User: How does a binder cover greasy side chains while also satisfying the exposed backbone of a strand and the charges nearby? That is the problem at this site on an IDEAL domain-containing protein from Planococcaceae.

The target is: MKKINRNIGITIFKRTGILIKYPHVDLLKELVTATISIEEDVKMTVIVDLKLNTIAKEGCMDEILEILPDYDEDSYIEQIKHWAEVFIDNQIIDPQAYFDKLL

The starting minibinder, of 92 residues, is: DNVTLKQVAKAVGLVLPQFKGFELVSEEEDSVLFNVDDKGRFVRVLVEKDGEEIKVTIKASDGNTYIFYLLDRSDLIDMYIFLHLVAHKILN

Folding the sequences together gives this model.
């Protein structure tokens, strides 16, 4: 959302506006697809391949990084890798339903 | 549908326990306090009722404090994604 003056060390958010979603999990191929967006506007698609231990990225993070300049692309990739591993290790094919039950 | 204290505390509990030094400090009727402290690097999260909203205060050892006022599920989702970013940066 809004960037606030960091000289005082306090930031008040209503929302950052940054979302990470997981539209696809393929348990057999151990592939997890994530999107990083500003609201509904997808800025980057990330595919985590846990068999090959690779990350494929398509898109541009520039606008997201302007909202939270202290956090780089790798910060988002690490969060995505964490959840990708959770989904595959626990055989979760519907991440939305999984989060809906927990939250 | 407004989020509840329990729902917000549960979302924080999806993020912080993965880090070394995690502790649920207190759980009260109107507030929950979480701490992660690993060798002086810390993230502390206070979740508390604030009228119809839930207030989340995130204090990090880099000197930053972040405050969220959560009304609905979209606010909650936004907050926990950010909390995960903070935790990874501070706690590695």
């Amino acid at each position: 959302m809004k960037k606030i003056n960091r000289n005082i060390g306090i930031t008040i958010f209503k929302r950052t506006g940054i979302l990470i979603k997981y539209p696809h999990v393929d348990l057999l191929k151990e592939l997890v697809t994530a999107t990083i967006s500003i609201e509904e506007d997808v800025k980057m698609t990330v595919i985590v391949d846990l068999k090959l231990n690779t990350i494929a990225k398509e898109g541009c993070m520039d606008e997201i990084l302007e909202i939270l300049p202290d956090y780089d692309e790798d910060s988002y990739i690490e969060q995505i890798k964490h959840w990708a591993e959770v989904f595959i290790d626990n055989q979760i094919i519907d991440p939305q339903a999984y989060f809906d039950k927990l939250l | 549908d407004n989020v509840t204290l329990k729902q917000v505390a549960k979302a924080v509990g999806l993020v912080l326990p993965q880090f070394k030094g995690f502790e649920l400090v207190s759980e009260e009727e109107d507030s929950v306090l979480f701490n992660v402290d690993d060798k002086g690097r810390f993230v502390r999260v206070l979740v508390e009722k604030d009228g119809e909203e839930i207030k989340v205060t995130i204090k990090a050892s880099d000197g930053n404090t972040y405050i969220f006022y959560l009304l609905d599920r979209s606010d909650l989702i936004d907050m926990y994604i950010f909390l995960h970013l903070v935790a990874h940066k501070i706690l590695n």

Expert: The binder starts by pairing its fifth strand with the target's backbone at Gly9, Thr11 and Phe13. Its second helix lies across a largely nonpolar surface that includes target Tyr71, Trp83 and Leu103. Every structure and outcome here is computed, with nothing measured.

User: Does changing binder Leu85 to Trp strengthen its hold on the target?

Expert: Yes, predicted binding is far stronger, and this mutant becomes the running best. In the second helix, Leu85 touches target Tyr71, Ser75 and Tyr76. Trp keeps Tyr71 and Ser75, leaves Tyr76, and reaches Glu78, Gln79 and His82.

The pose also shifts. Binder Ile77 now meets target Phe99 and Leu103, while some contacts disappear, including the salt bridge from binder Arg73 to target Asp100. The gain may come from the broad ring, the new seating, or both.

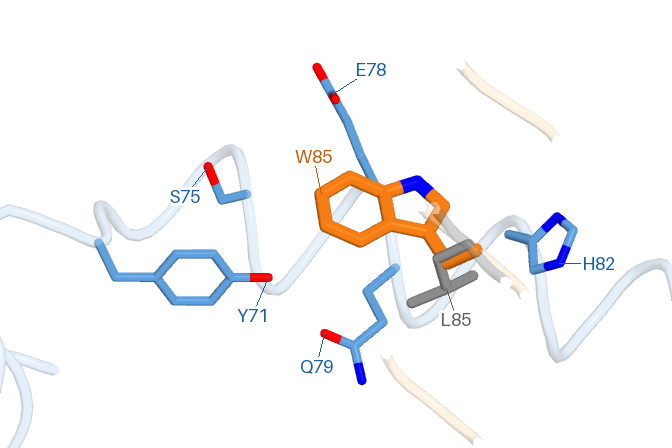
Leu85 to Trp, with the old binder overlaid on the new pose, shows the old side chain in gray, the new in orange, and target Tyr71, Ser75, Glu78, Gln79 and His82 in blue. Here and below, any dashes link polar atoms that lie close in one sampled model; the text counts only contacts that most of the models share.

User: Would binder Thr65 to Lys tighten or loosen the grip?

Expert: Neither, the predictions suggest. Both residues touch target Ile10 and hydrogen bond to Gly9 and Thr11 through the fifth strand's backbone, which probably makes the side chain secondary.

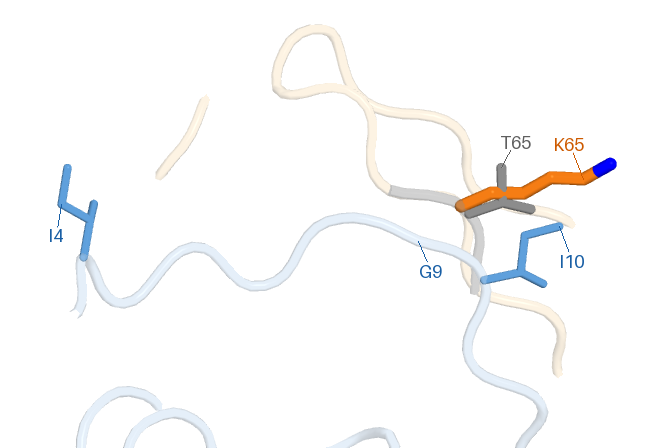
Thr65 to Lys is shown beside target Ile4, Gly9 and Ile10.

User: Is binding diminished with binder Thr65 to Val and Leu76 to Met?

Expert: No, it is predicted to stay about level. Val preserves the strand pairing but loses contact with target Ile10. In the second helix, Met only grazes target Leu103, as Leu does. Neither change is kept.

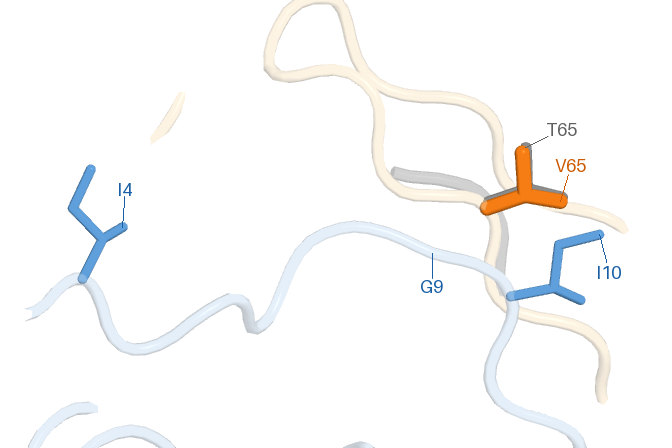
Thr65 to Val is shown with target Ile4, Gly9 and Ile10.

User: Do binder Asp78 to Gln and Ile81 to Gln strengthen the hold?

Expert: Yes, modelled binding strengthens, and both second-helix changes join Trp85 in the running best. Asp78 has no steady partner in the shifted pose, whereas Gln78 rests against target Leu19 and hydrogen bonds to the backbone of Ile20. Gln81, like Ile, contacts target Trp83 and Phe99, with its backbone hydrogen bonded to Trp83. Binder Trp85 loses touch with target Tyr71.

Gln is longer than Asp and can donate a hydrogen bond, which may explain the gain, but neither change is tested alone.

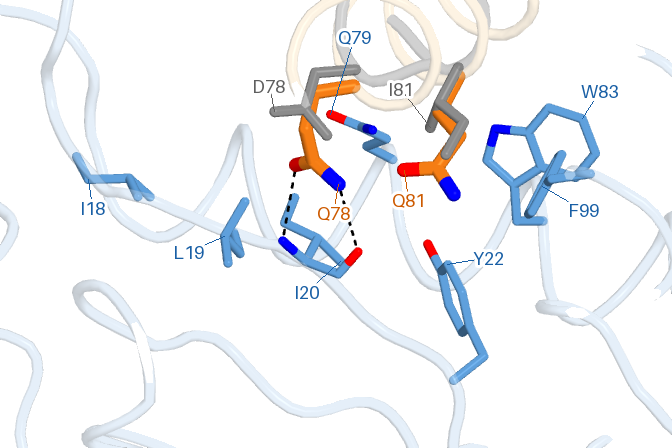
Asp78 to Gln and Ile81 to Gln appear among target Leu19, Ile20, Trp83 and Phe99.

User: Would binder Trp85 to Ser tighten or loosen the grip?

Expert: Likely neither, by prediction, so Trp stays. Ser retains target Gln79 and His82 but gives up Ser75 and Glu78. Binder Lys89 picks up target Glu78, and binder Ile67 meets target Ile10, perhaps compensating. A large ring thus seems dispensable in this background, and bulk alone is a poor explanation for Trp's earlier advantage over Leu.

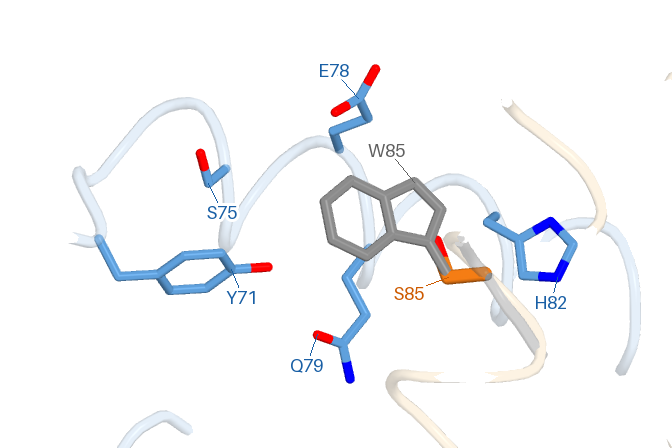
Trp85 to Ser is shown against target Ser75, Glu78, Gln79 and His82.

User: Is binding diminished in the mutant with binder Ser26 to Asp and Gln81 to Met?

Expert: No, computed binding is about the same. Position 26, in the first strand, has no lasting target contact either way. Met81 adds target Ile20 and Tyr22 to the existing contacts, but the extra nonpolar coverage brings no clear benefit, and the running best stands.

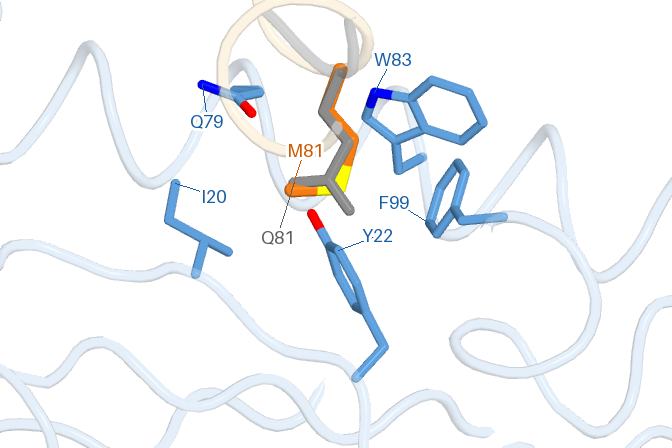
Gln81 to Met appears among target Ile20, Tyr22, Trp83 and Phe99.

User: Does pairing binder Lys6 to Glu with Gln81 to Met strengthen the hold?

Expert: No, predicted binding stays roughly where it is. Met again reaches target Ile20 and Tyr22. The charge reversal falls at a first-helix position where neither residue engages the target.

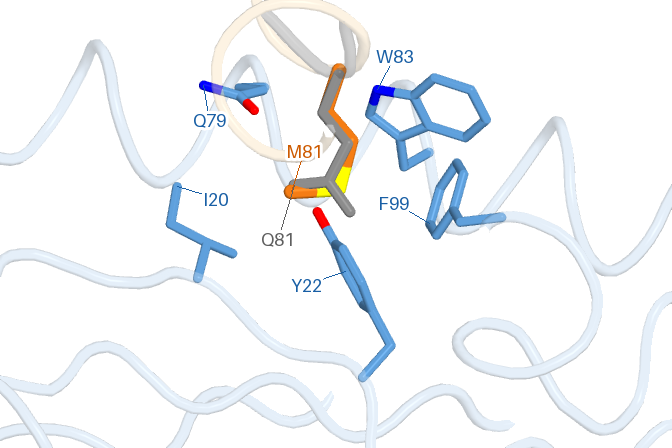
Gln81 to Met is drawn with target Ile20, Tyr22, Gln79, Trp83 and Phe99.

User: Would binder Trp85 to Phe make the grip tighter or looser?

Expert: Neither is expected. The smaller ring still lies against target Glu78, Gln79 and His82, though it loses Ser75. Binder Lys89 gains contact with target Glu78, as in the serine mutant.

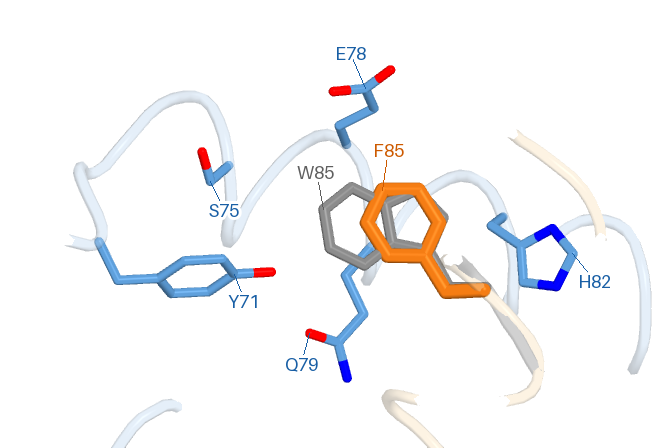
Trp85 to Phe is shown beside target Ser75, Glu78, Gln79 and His82.

User: Is binding diminished with binder Trp85 to Tyr?

Expert: No, it is modelled as essentially unchanged. Tyr covers the same residues as Phe and adds a hydrogen bond to target Glu78. That bond may merely replace one with water, and Trp remains in the running best.

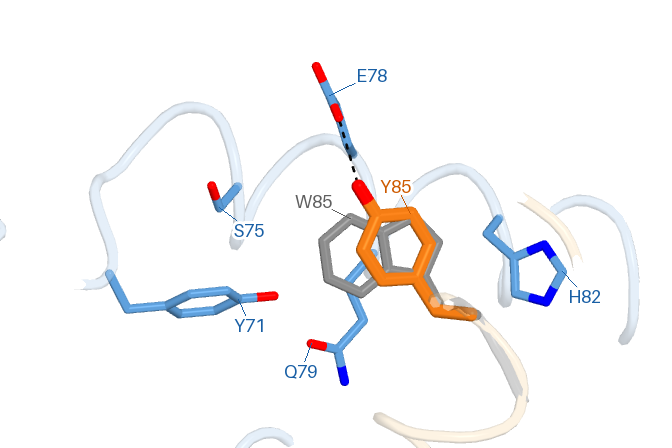
Trp85 to Tyr is shown near target Glu78, Gln79 and His82.

User: Do binder Tyr69 to Ser and Arg73 to Lys strengthen binding?

Expert: No, the predicted hold is much the same. In the fifth strand, Ser69 loses target Ile12 but keeps the contact with Lys14 and the backbone pairing with Phe13. In the second helix, Arg73 has regained its salt bridge to target Asp100 in the running best, and hydrogen bonds to the backbones of Asp100 and Leu103. Lys keeps only the Asp100 backbone bond while touching both residues, which apparently suffices.

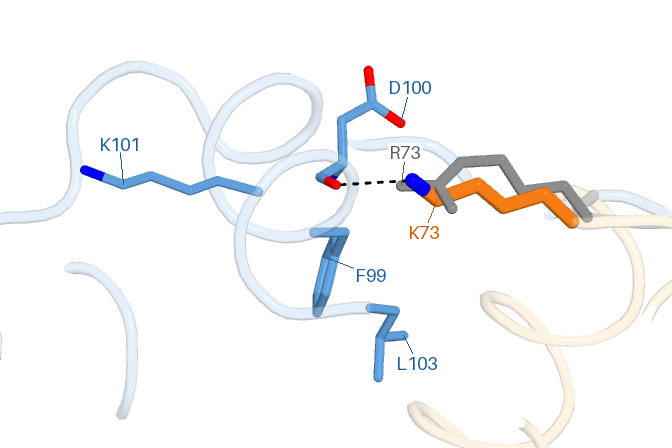
Arg73 to Lys appears beside target Asp100 and Leu103.

User: Would binder Tyr69 to Phe tighten or loosen the grip?

Expert: Probably neither, as computed. Phe preserves the contacts with target Ile12 and Lys14 and the backbone bond to Phe13, so the hydroxyl seems to contribute little.

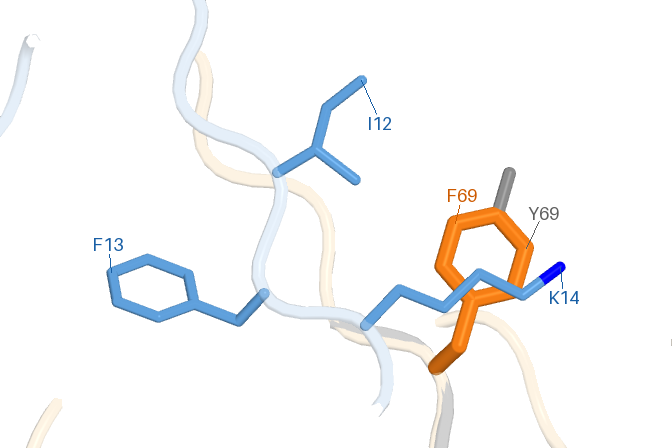
Tyr69 to Phe is shown with target Ile12, Phe13 and Lys14.

User: Is binding diminished in the binder's Tyr80 to Phe mutant?

Expert: No, expected binding holds steady. Either ring extends from the second helix into the patch formed by target Trp83, Phe99, Leu102 and Leu103. These greasy neighbours plausibly need the ring's surface more than its hydroxyl.

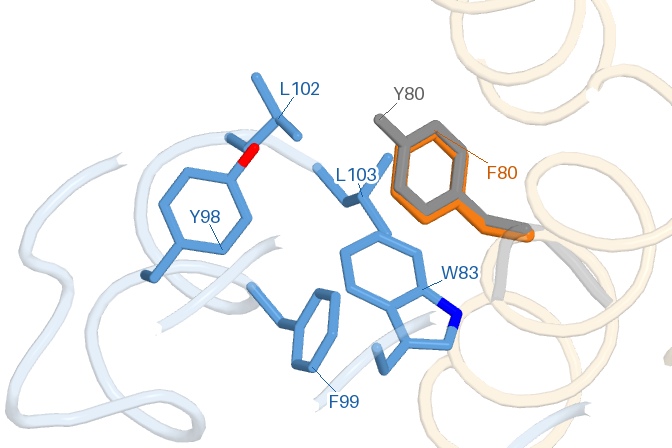
Tyr80 to Phe appears among target Trp83, Phe99, Leu102 and Leu103.

User: Does binder Ser74 to Asn strengthen the hold?

Expert: No, predicted binding hardly moves. Both small polar residues only brush target Leu19 from the second helix, so there is probably little to gain or lose.

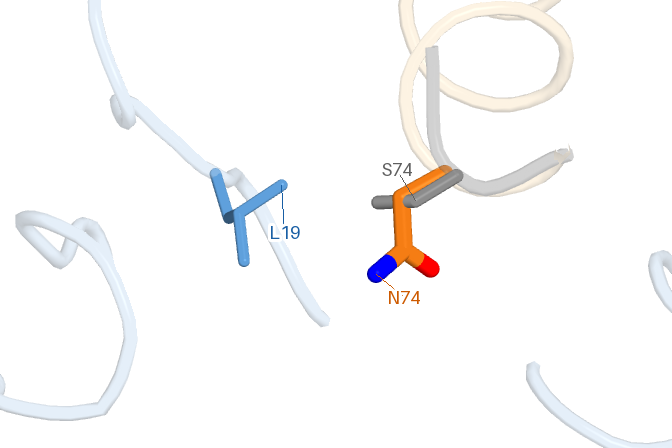
Ser74 to Asn is shown beside target Leu19.

User: Would binder Arg73 to Lys with Phe82 to Gln tighten or loosen the grip?

Expert: Neither, according to the predictions. Lys73 again lacks the salt bridge. Phe82, in the second helix, touches target Phe13 and Tyr71, while Gln leaves Phe13 and hydrogen bonds to Tyr71 and Gln79. Binder Tyr66 loses target Thr11, and binder Gln78 loses target Leu19 and Ile20. The new polar bonds may offset these losses, or the lost contacts may be dispensable.

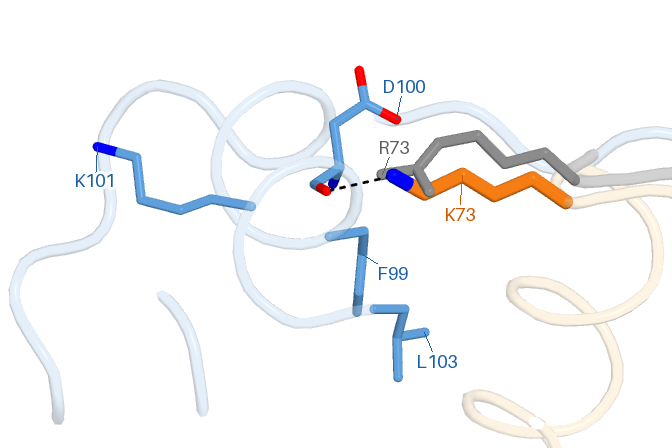
Arg73 to Lys is drawn with target Phe99, Asp100, Lys101 and Leu103.

User: Does binder Phe82 to Met diminish binding?

Expert: No, modelled binding is comparable. Flexible, nonpolar Met seems to stand in for the ring against target Phe13 and Tyr71, although binder Tyr66 slips away from target Thr11.

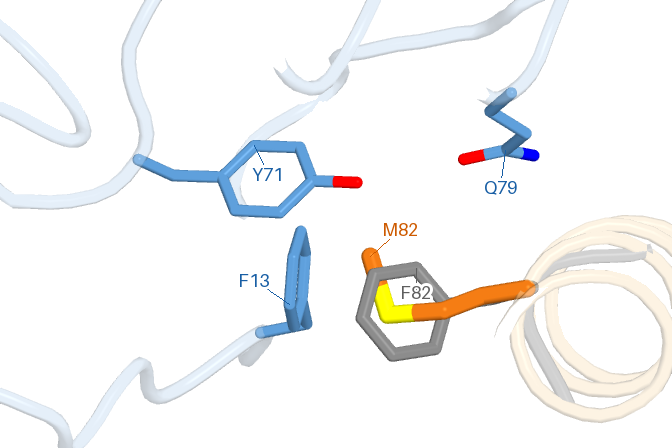
Phe82 to Met appears with target Phe13, Tyr71 and Gln79.

User: Do binder Glu52 to Asp and Tyr69 to Phe strengthen the hold?

Expert: No, it is computed to stay about where it is. Position 52 sits in a loop where neither acid makes steady target contact, and Phe69 again reproduces Tyr's contacts along the target strand.

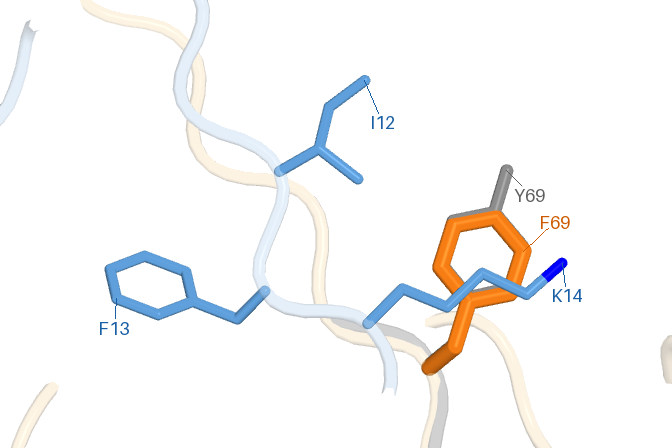
Tyr69 to Phe is drawn alongside target Ile12, Phe13 and Lys14.

User: Would binder Asn64 to His and Tyr80 to Trp tighten or loosen the grip?

Expert: Neither is predicted. In the fifth strand, His64 skims target Gly9 just as Asn does. Trp80 meets the same nonpolar residues as Tyr, suggesting that the patch accepts a larger ring without rewarding it.

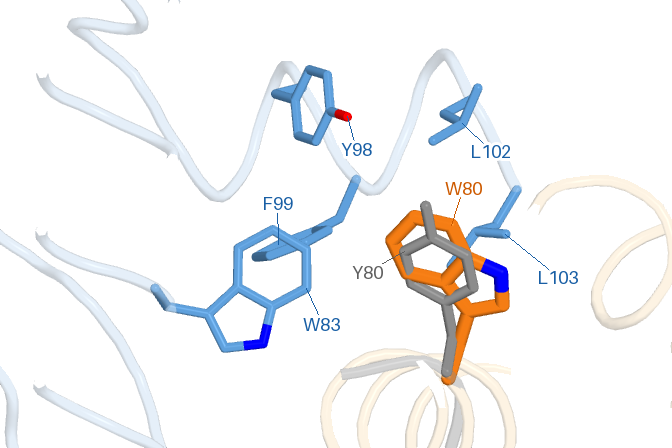
Tyr80 to Trp is shown among target Trp83, Phe99, Leu102 and Leu103.

User: Is binding diminished with binder Lys6 to Glu and Asp75 to Glu?

Expert: No, predicted binding is undiminished, though no better. Position 6 still makes no steady contact. In the second helix, the longer Glu75 forms a salt bridge with target Arg15 that Asp lacks in this pose. The cost of shedding water and ordering flexible side chains may cancel the attraction.

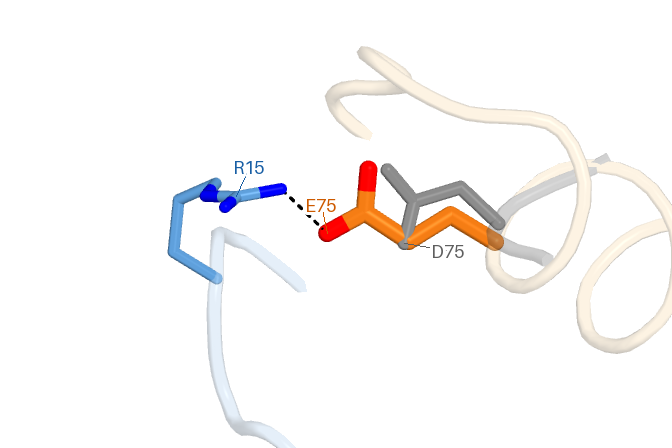
Asp75 to Glu is shown beside target Arg15.

User: Do binder Arg73 to His and His84 to Ile strengthen the hold?

Expert: No, predicted binding gets weaker, and the running best is retained. His73 hydrogen bonds to target Asp100 and touches Leu103, but lacks Arg's salt bridge and its bonds to the target backbone. Further along the second helix, Ile84 still touches target Trp83 but cannot make His's hydrogen bond to target His82. Binder Trp85 regains target Tyr71. The lost polar bonds are a plausible cause, though the effect cannot be assigned to either change alone.

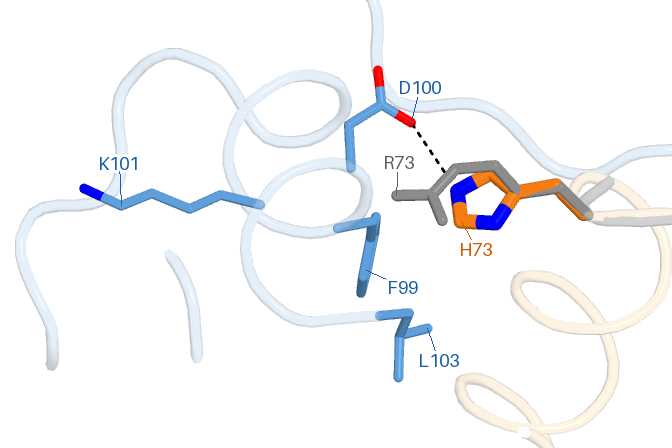
Arg73 to His appears with target Phe99, Asp100 and Leu103.

User: Which design comes out best overall?

Expert: The binder carrying Leu85 to Trp, Asp78 to Gln and Ile81 to Gln, which is predicted to bind far better than the start.

Its sequence is: DNVTLKQVAKAVGLVLPQFKGFELVSEEEDSVLFNVDDKGRFVRVLVEKDGEEIKVTIKASDGNTYIFYLLDRSDLIQMYQFLHWVAHKILN

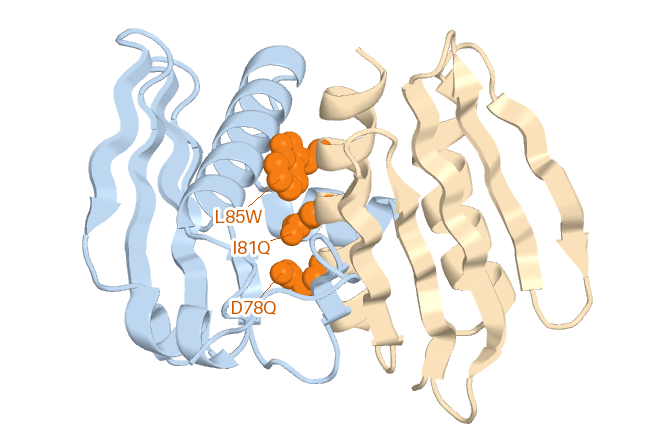
The final complex shows the target in pale blue and the binder in pale orange, with side chains that differ from the start as orange spheres.

User: What does this target want from a binder?

Expert: The predictions favor a paired strand beside a helix that mixes nonpolar contact with hydrogen bonds. Binder positions 65, 67 and 69 pair through their backbones with target Gly9, Thr11 and Phe13, and the side chains at 65 and 69 can vary.

On the binder's helix, Ile77 and an aromatic residue at 80 cover the patch around target Phe99 and Leu103. Gln at binder positions 78 and 81 is favored as a pair over Asp and Ile, with Met also tolerated at 81. Position 82 accepts Phe, Met or, alongside Lys73, Gln. At 85, Trp is strongly favored over Leu, although Ser, Phe and Tyr do about as well as Trp once the glutamines are present.

The predictions also favor keeping a long, positive side chain at binder position 73, near target Asp100, and the hydrogen-bonding binder His84, near target His82. They argue against replacing these together with His and Ile, and against assuming that an extra contact or salt bridge will tighten the grip.